Substitutions in a minibinder against a phasin domain-containing protein

The target is a phasin domain-containing protein from Sphingomonadales.

Target sequence, possibly a single domain: MAKDPGKGSIDDMAEPLKAAGEAMKASGQKAAENSAALATRVIDHAEANTREAFAALRAAAQANSLPEVLELQTRYMQEQGNRSMTQVKEISEMIARFGRDSIETFKR

Starting binder sequence: NKTRRKVFGKLPGFPILEIVFQVKLFAKALRFLDKVESGGDEDDIEKEYKKLPDLTKDWQDIKGEILEDLVELVEEEDD

All structures and outcomes described here come from computational prediction, and none has been measured in an experiment.

(1) The first mutant carries Tyr49Phe in binder helix 2, where the tyrosine rests against target Ser92. It is disfavored relative to the starting design, which remains the incumbent, the best design so far. Phe49 lies against target Ile95 and Ala96 instead, while binder Leu33 and Val36 lose contact with Ile95. Without its hydroxyl, the ring may compete with them for that hydrophobic patch.

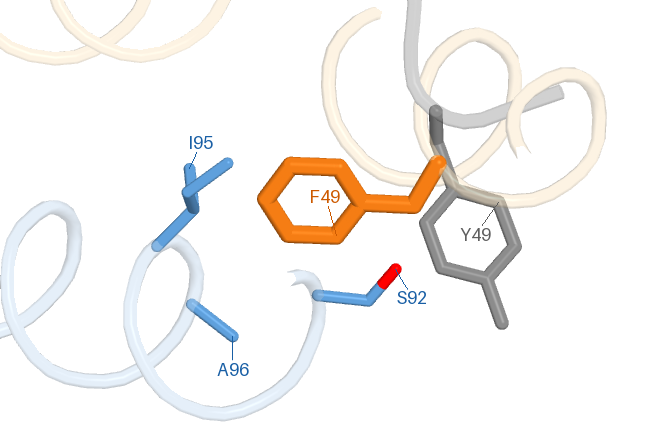
Tyr49Phe beside target Ser92, Ile95 and Ala96, with the old side chain gray, the new one orange and target residues blue. Throughout, dashed lines are the polar contacts of just the one model drawn; the discussion ignores those that don't recur across predictions.

(2) Leu17Ala and Leu33Ser together shorten two leucines in binder helix 1. Leu17 touches target Pro5, and Leu33 sits among target Asn34, Leu38, Ile95 and Phe98. The pair is predicted to impair binding severely, and no reliable complex emerges. Loss of the hydrophobic packing at position 33 is a plausible cause, although the two effects cannot be separated.

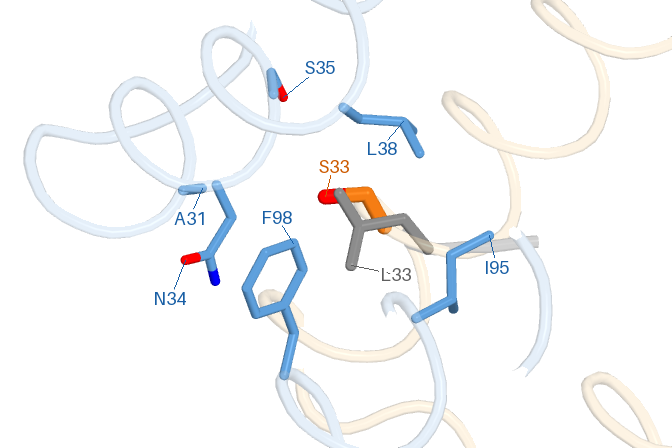
Leu33Ser, overlaid on the incumbent's pose, with target Asn34, Leu38, Ile95 and Phe98.

(3) Gln22Phe replaces a helix 1 glutamine that contacts target His45 and Ala46 and hydrogen bonds to target Gln87. The calculation strongly disfavors it and cannot place the binder with confidence. A phenyl ring offers no equivalent hydrogen bond and may be too bulky for this partly polar site.

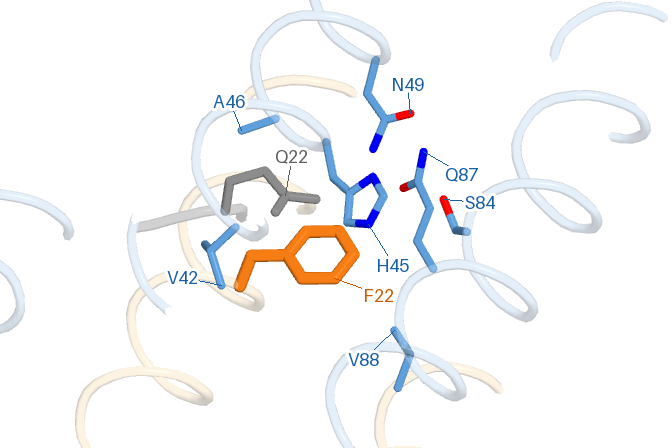
Gln22Phe with target His45, Ala46, Asn49 and Gln87.

(4) Leu11Glu introduces a charge into helix 1, where the leucine meets target Leu57 and Gln73. Predicted binding is greatly impaired, leaving the binder's position uncertain. Burying a carboxylate beside a target leucine probably costs hydration with little in return.

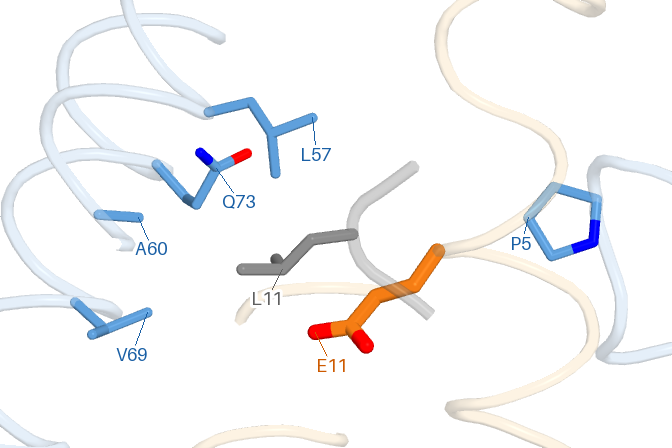
Leu11Glu, overlaid on the incumbent's pose, with target Leu57, Val69 and Gln73.

(5) Leu70Lys alters a binder helix 2 residue that only grazes the target's own Leu70. The mutant is heavily disfavored and has no well-defined binding mode. So marginal a contact does not explain the effect, though the leucine might support the binder's fold.

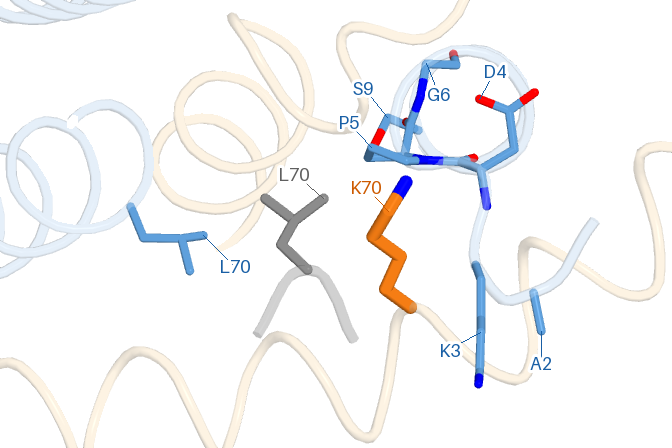
Binder Leu70Lys, overlaid on the incumbent's pose, with target Lys3, Asp4, Pro5 and Leu70.

(6) Glu37Gln neutralizes a helix 1 residue that touches target Ala31 and hydrogen bonds to target Asn34. This mutant is favored by the calculation and becomes the incumbent. Gln37 keeps both interactions, while binder Pro53 loses contact with target Val88. The contacts show no clear source for the gain, but a neutral amide may be easier to bury here than a carboxylate.

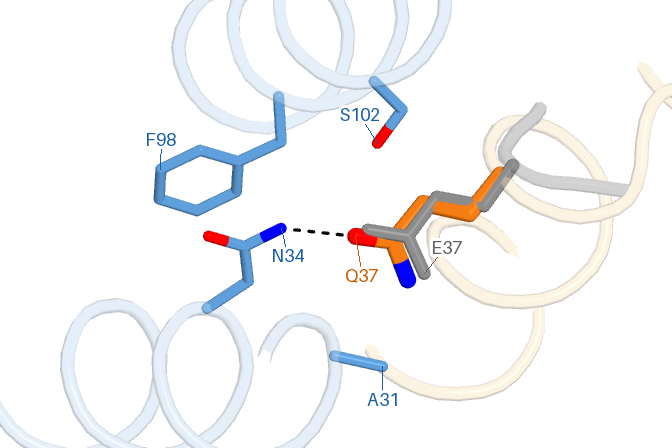
Glu37Gln with target Ala31, Asn34, Phe98 and Ser102.

(7) Leu11Ile moves the branch point of the side chain that lies against target Leu57 and Gln73. It is predicted to impair binding sharply. Ile11 retains Gln73 but no longer reaches Leu57. Taken with Leu11Glu, this suggests that the site needs leucine's shape as well as its hydrophobicity.

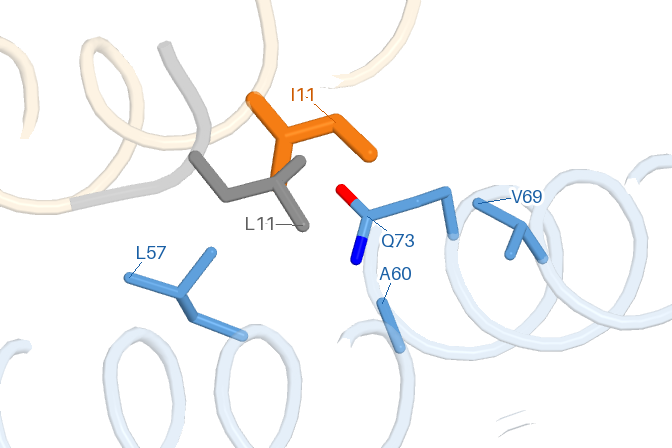
Leu11Ile with target Leu57, Ala60, Val69 and Gln73.

(8) Lys63Met removes the charge from a helix 2 residue that leans on target Met77. The calculation disfavors it by a wide margin. Met63 touches target Tyr76 as well as Met77, and binder Trp59 reaches target Met77 and Gln80, but binder Phe8 and Thr56 part from target Val69 and Ser84, respectively. The extra local packing may come at the expense of the fit elsewhere.

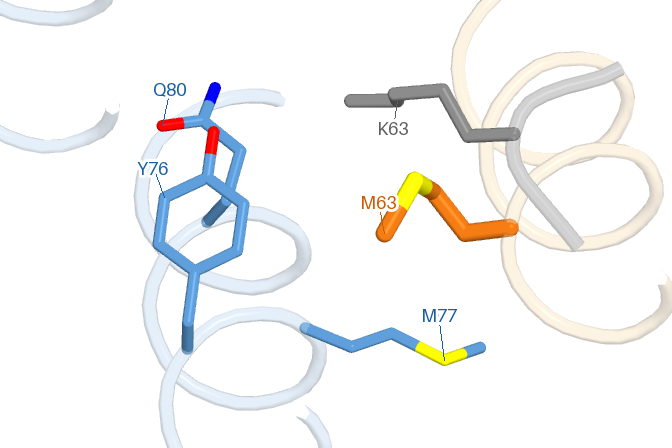
Lys63Met with target Tyr76, Met77 and Gln80.

(9) Glu18Trp replaces a helix 1 glutamate that contacts target Asn49 and Gln80 and hydrogen bonds to target Tyr76. A large loss of binding is predicted, with no dependable arrangement of the two chains. The indole probably crowds this polar site and cannot accept a hydrogen bond as the carboxylate does.

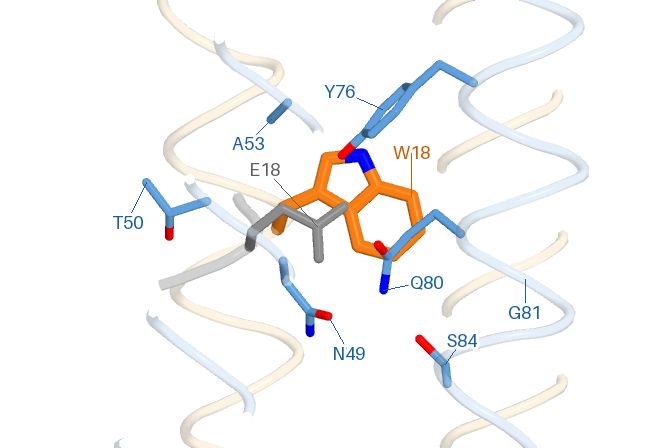
Glu18Trp, overlaid on the incumbent's pose, with target Asn49, Tyr76 and Gln80.

(10) Phe21Ile and Leu25Ile fall on successive turns of helix 1, where Phe21 meets target Ser84 and Leu25 just brushes target Val88. The double mutant is strongly disfavored, and its placement is unresolved. Two added β-branched residues could destabilize the helix or alter its packing, but neither can be blamed individually.

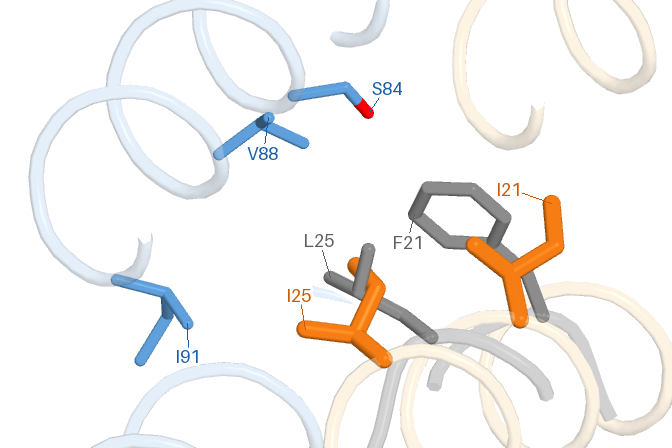
Phe21Ile and Leu25Ile with target Ser84, Val88 and Ile91.

(11) Phe14Ile exchanges a helix 1 ring that rests on target Tyr76 for a smaller aliphatic group. It is predicted to impair binding. Ile14 still touches Tyr76, but binder Val7, Phe8 and Leu11 lose target Leu66, Val69 and Leu57, respectively. The ring may therefore help seat the beginning of the helix.

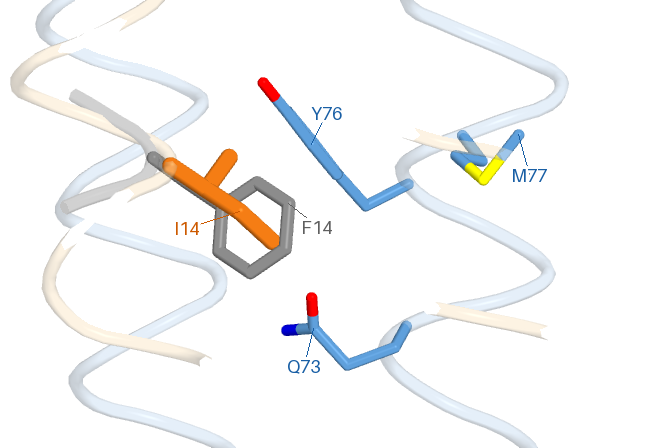
Phe14Ile with target Gln73, Tyr76 and Met77.

(12) Phe14Gln puts a polar amide in place of the same ring beside target Tyr76. The calculation strongly disfavors this mutant. Gln14 gives up Tyr76 for a hydrogen bond to target Gln73, and binder Phe8 shifts from target Ala60 and Ala61 to Leu66. The new bond apparently cannot repay the lost packing.

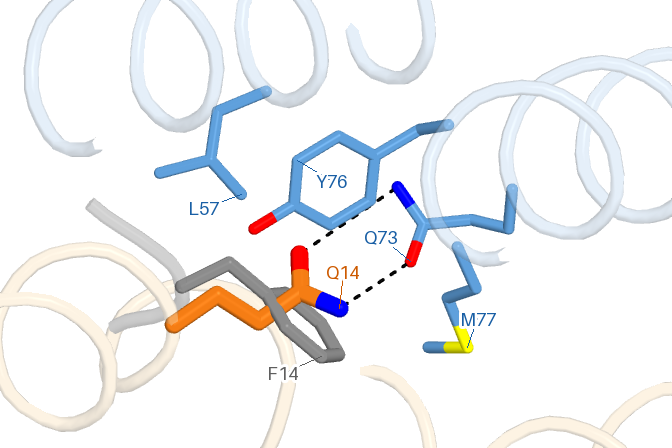
Phe14Gln with target Leu57, Gln73, Tyr76 and Met77.

(13) Phe14Tyr adds a hydroxyl to the ring that contacts target Tyr76. Predicted binding falls steeply. Tyr14 keeps that contact and hydrogen bonds to target Gln73, while binder Phe8 loses target Val69. Both polar replacements bond to Gln73 and cost more than isoleucine does, suggesting that a polar group here disturbs the seating of the helix.

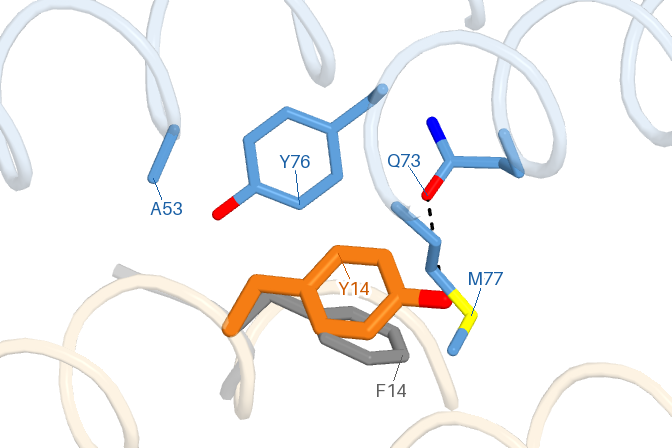
Phe14Tyr with target Ala53, Gln73, Tyr76 and Met77.

(14) Leu30Met is combined with Trp59His. Leu30, in helix 1, touches target Ala20, Ser35 and Leu38, whereas Trp59, in helix 2, has no persistent target partner. The pair is predicted to improve binding, and both join Gln37 in the incumbent. Met30 trades Ala20 for target Ala39, His59 remains without a stable contact, and binder Leu11 and Ile19 gain target Val69 and Thr50, respectively. Flexible methionine may fit the target helix better, but either substitution could be responsible.

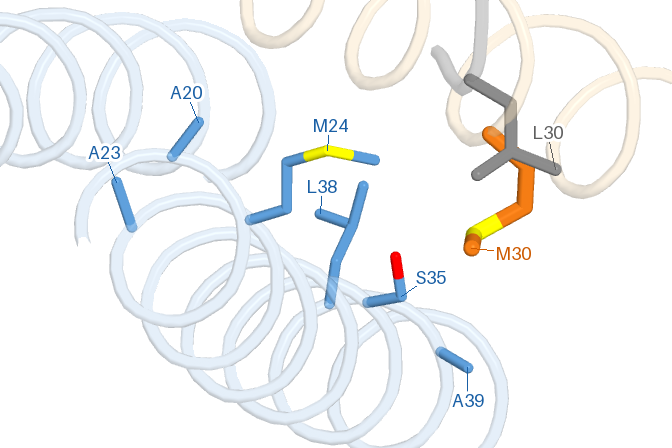
Leu30Met with target Ala20, Ser35, Leu38 and Ala39.

(15) Gln22His changes a helix 1 residue that, in the current incumbent, lies against target Ala46 and Asn49. The calculation favors it, and it is carried forward. His22 keeps both contacts, adds target His45 and hydrogen bonds to Asn49. Unlike phenylalanine, histidine combines a compact ring with hydrogen-bonding nitrogens, which probably suits this site.

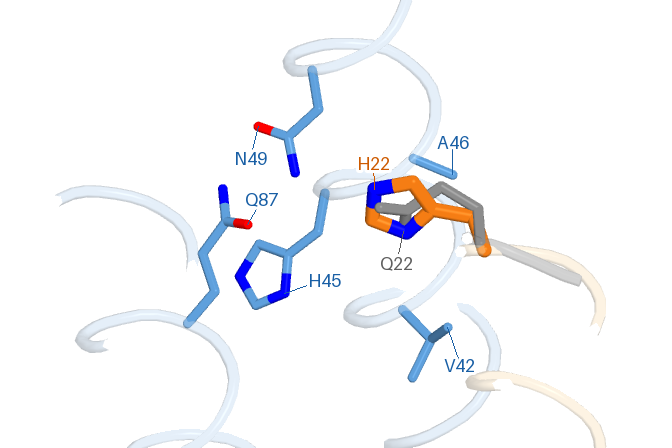
Gln22His with target His45, Ala46 and Asn49.

(16) Phe14Gln is paired with Val74Ile. Phe14 now contacts target Gln73, Tyr76 and Met77, and Val74, in helix 2, contacts target Leu66, Pro67 and Leu70. The mutant is heavily disfavored. Gln14 hydrogen bonds to Gln73 but loses Met77, Ile74 loses Pro67, and binder Phe8 and Leu11 shed hydrophobic contacts. Given its earlier effect alone, Phe14Gln could account for the result, leaving the role of Val74Ile unknown.

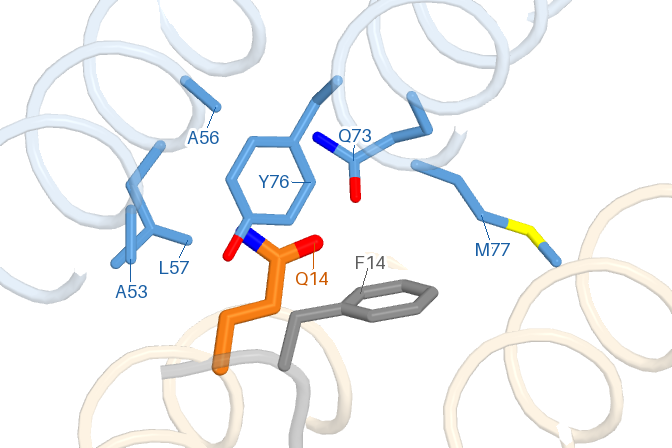
Phe14Gln with target Leu57, Gln73, Tyr76 and Met77.

(17) Glu76Asp shortens an acidic side chain near the end of binder helix 2 that makes no lasting contact with the target. It is predicted to impair binding severely, and no trustworthy complex results. Interface contacts offer no explanation, although aspartate's lower helix propensity might contribute.

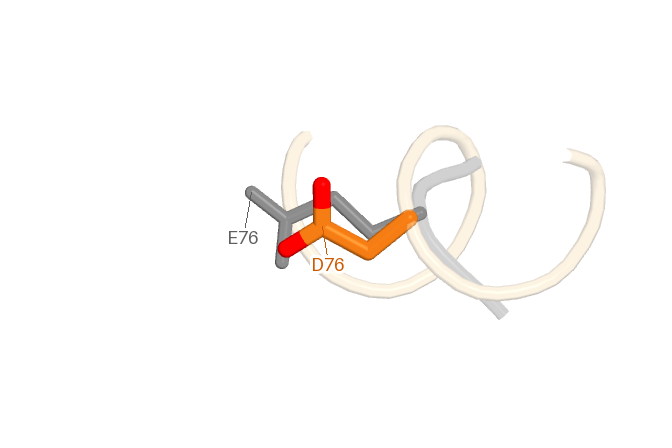
Binder Glu76Asp, overlaid on the incumbent's pose, with no target residue near enough to draw.

(18) Pro12Ala accompanies Phe14Gln in helix 1. Pro12 only skims target Leu57, while Phe14 sits against target Gln73, Tyr76 and Met77. The calculation strongly disfavors the combination. Ala12 stays peripheral, Gln14 is left with a hydrogen bond to Gln73, and binder Leu11 loses target Leu57 and Val69. Helix-friendly alanine does not appear to compensate for the missing ring.

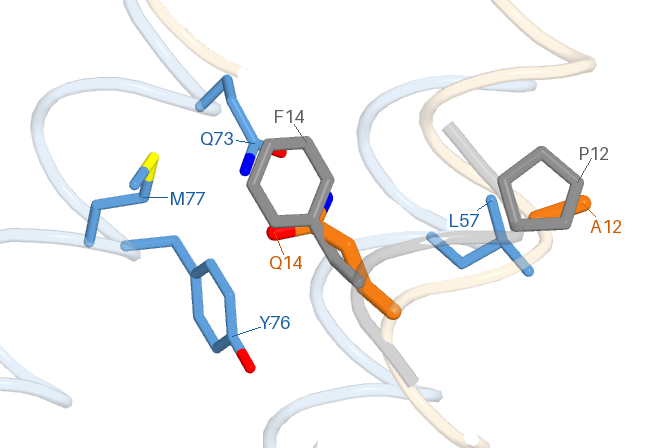
Pro12Ala and Phe14Gln with target Leu57, Gln73, Tyr76 and Met77.

(19) Glu18Lys and Lys63Met alter both helices. Glu18 touches target Asn49 and now hydrogen bonds to target Tyr76 and Gln80, while Lys63 rests on target Met77. Predicted binding is greatly impaired, and the binder cannot be reliably positioned. Lysine cannot replace glutamate as a hydrogen-bond acceptor, but Lys63Met is strongly disfavored on its own, so the contribution of the charge reversal is uncertain.

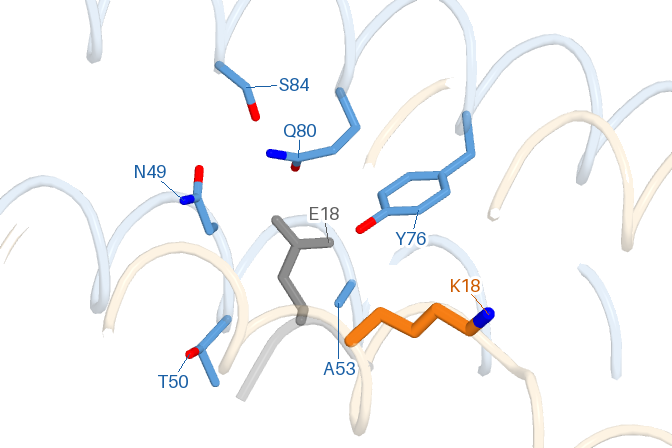
Glu18Lys with target Asn49, Tyr76 and Gln80.

The best design overall is mutant 15, which carries Gln22His, Leu30Met, Glu37Gln and Trp59His. It is strongly favored over the starting design, and its interface is predicted with confidence.

Final binder sequence: NKTRRKVFGKLPGFPILEIVFHVKLFAKAMRFLDKVQSGGDEDDIEKEYKKLPDLTKDHQDIKGEILEDLVELVEEEDD

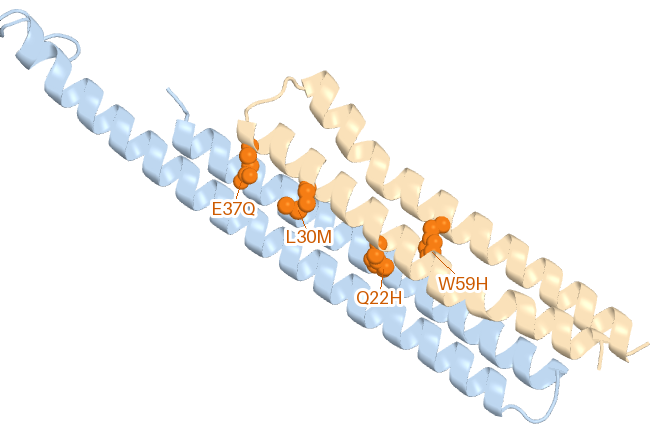
The final complex, with the target pale blue, the binder pale orange and the side chains that differ from the start as orange spheres.

For this target, the predictions favor a long, mostly hydrophobic face on binder helix 1. At one end, they prefer leucine at position 11 against target Leu57 and Val69, and phenylalanine at 14 against target Tyr76 and Met77. At the other, Met30 and Leu33 cover the patch around target Leu38, though these positions are changed only in double mutants. Binder Phe8, Phe26 and Val36 extend the modelled face, and Leu67, Val71 and Val74 add packing from helix 2.

The favored polar residues are glutamate at 18 for target Tyr76 and Gln80, histidine at 22 for target Asn49, and glutamine at 37 for target Asn34. The calculation disfavors charge or β-branching at 11, isoleucine and especially polar groups at 14, and large hydrophobic rings at 18 or 22. It also prefers that binder Tyr49, Lys63, Leu70 and Glu76 be kept, so neither added contacts nor a peripheral position guarantees that a substitution preserves predicted binding.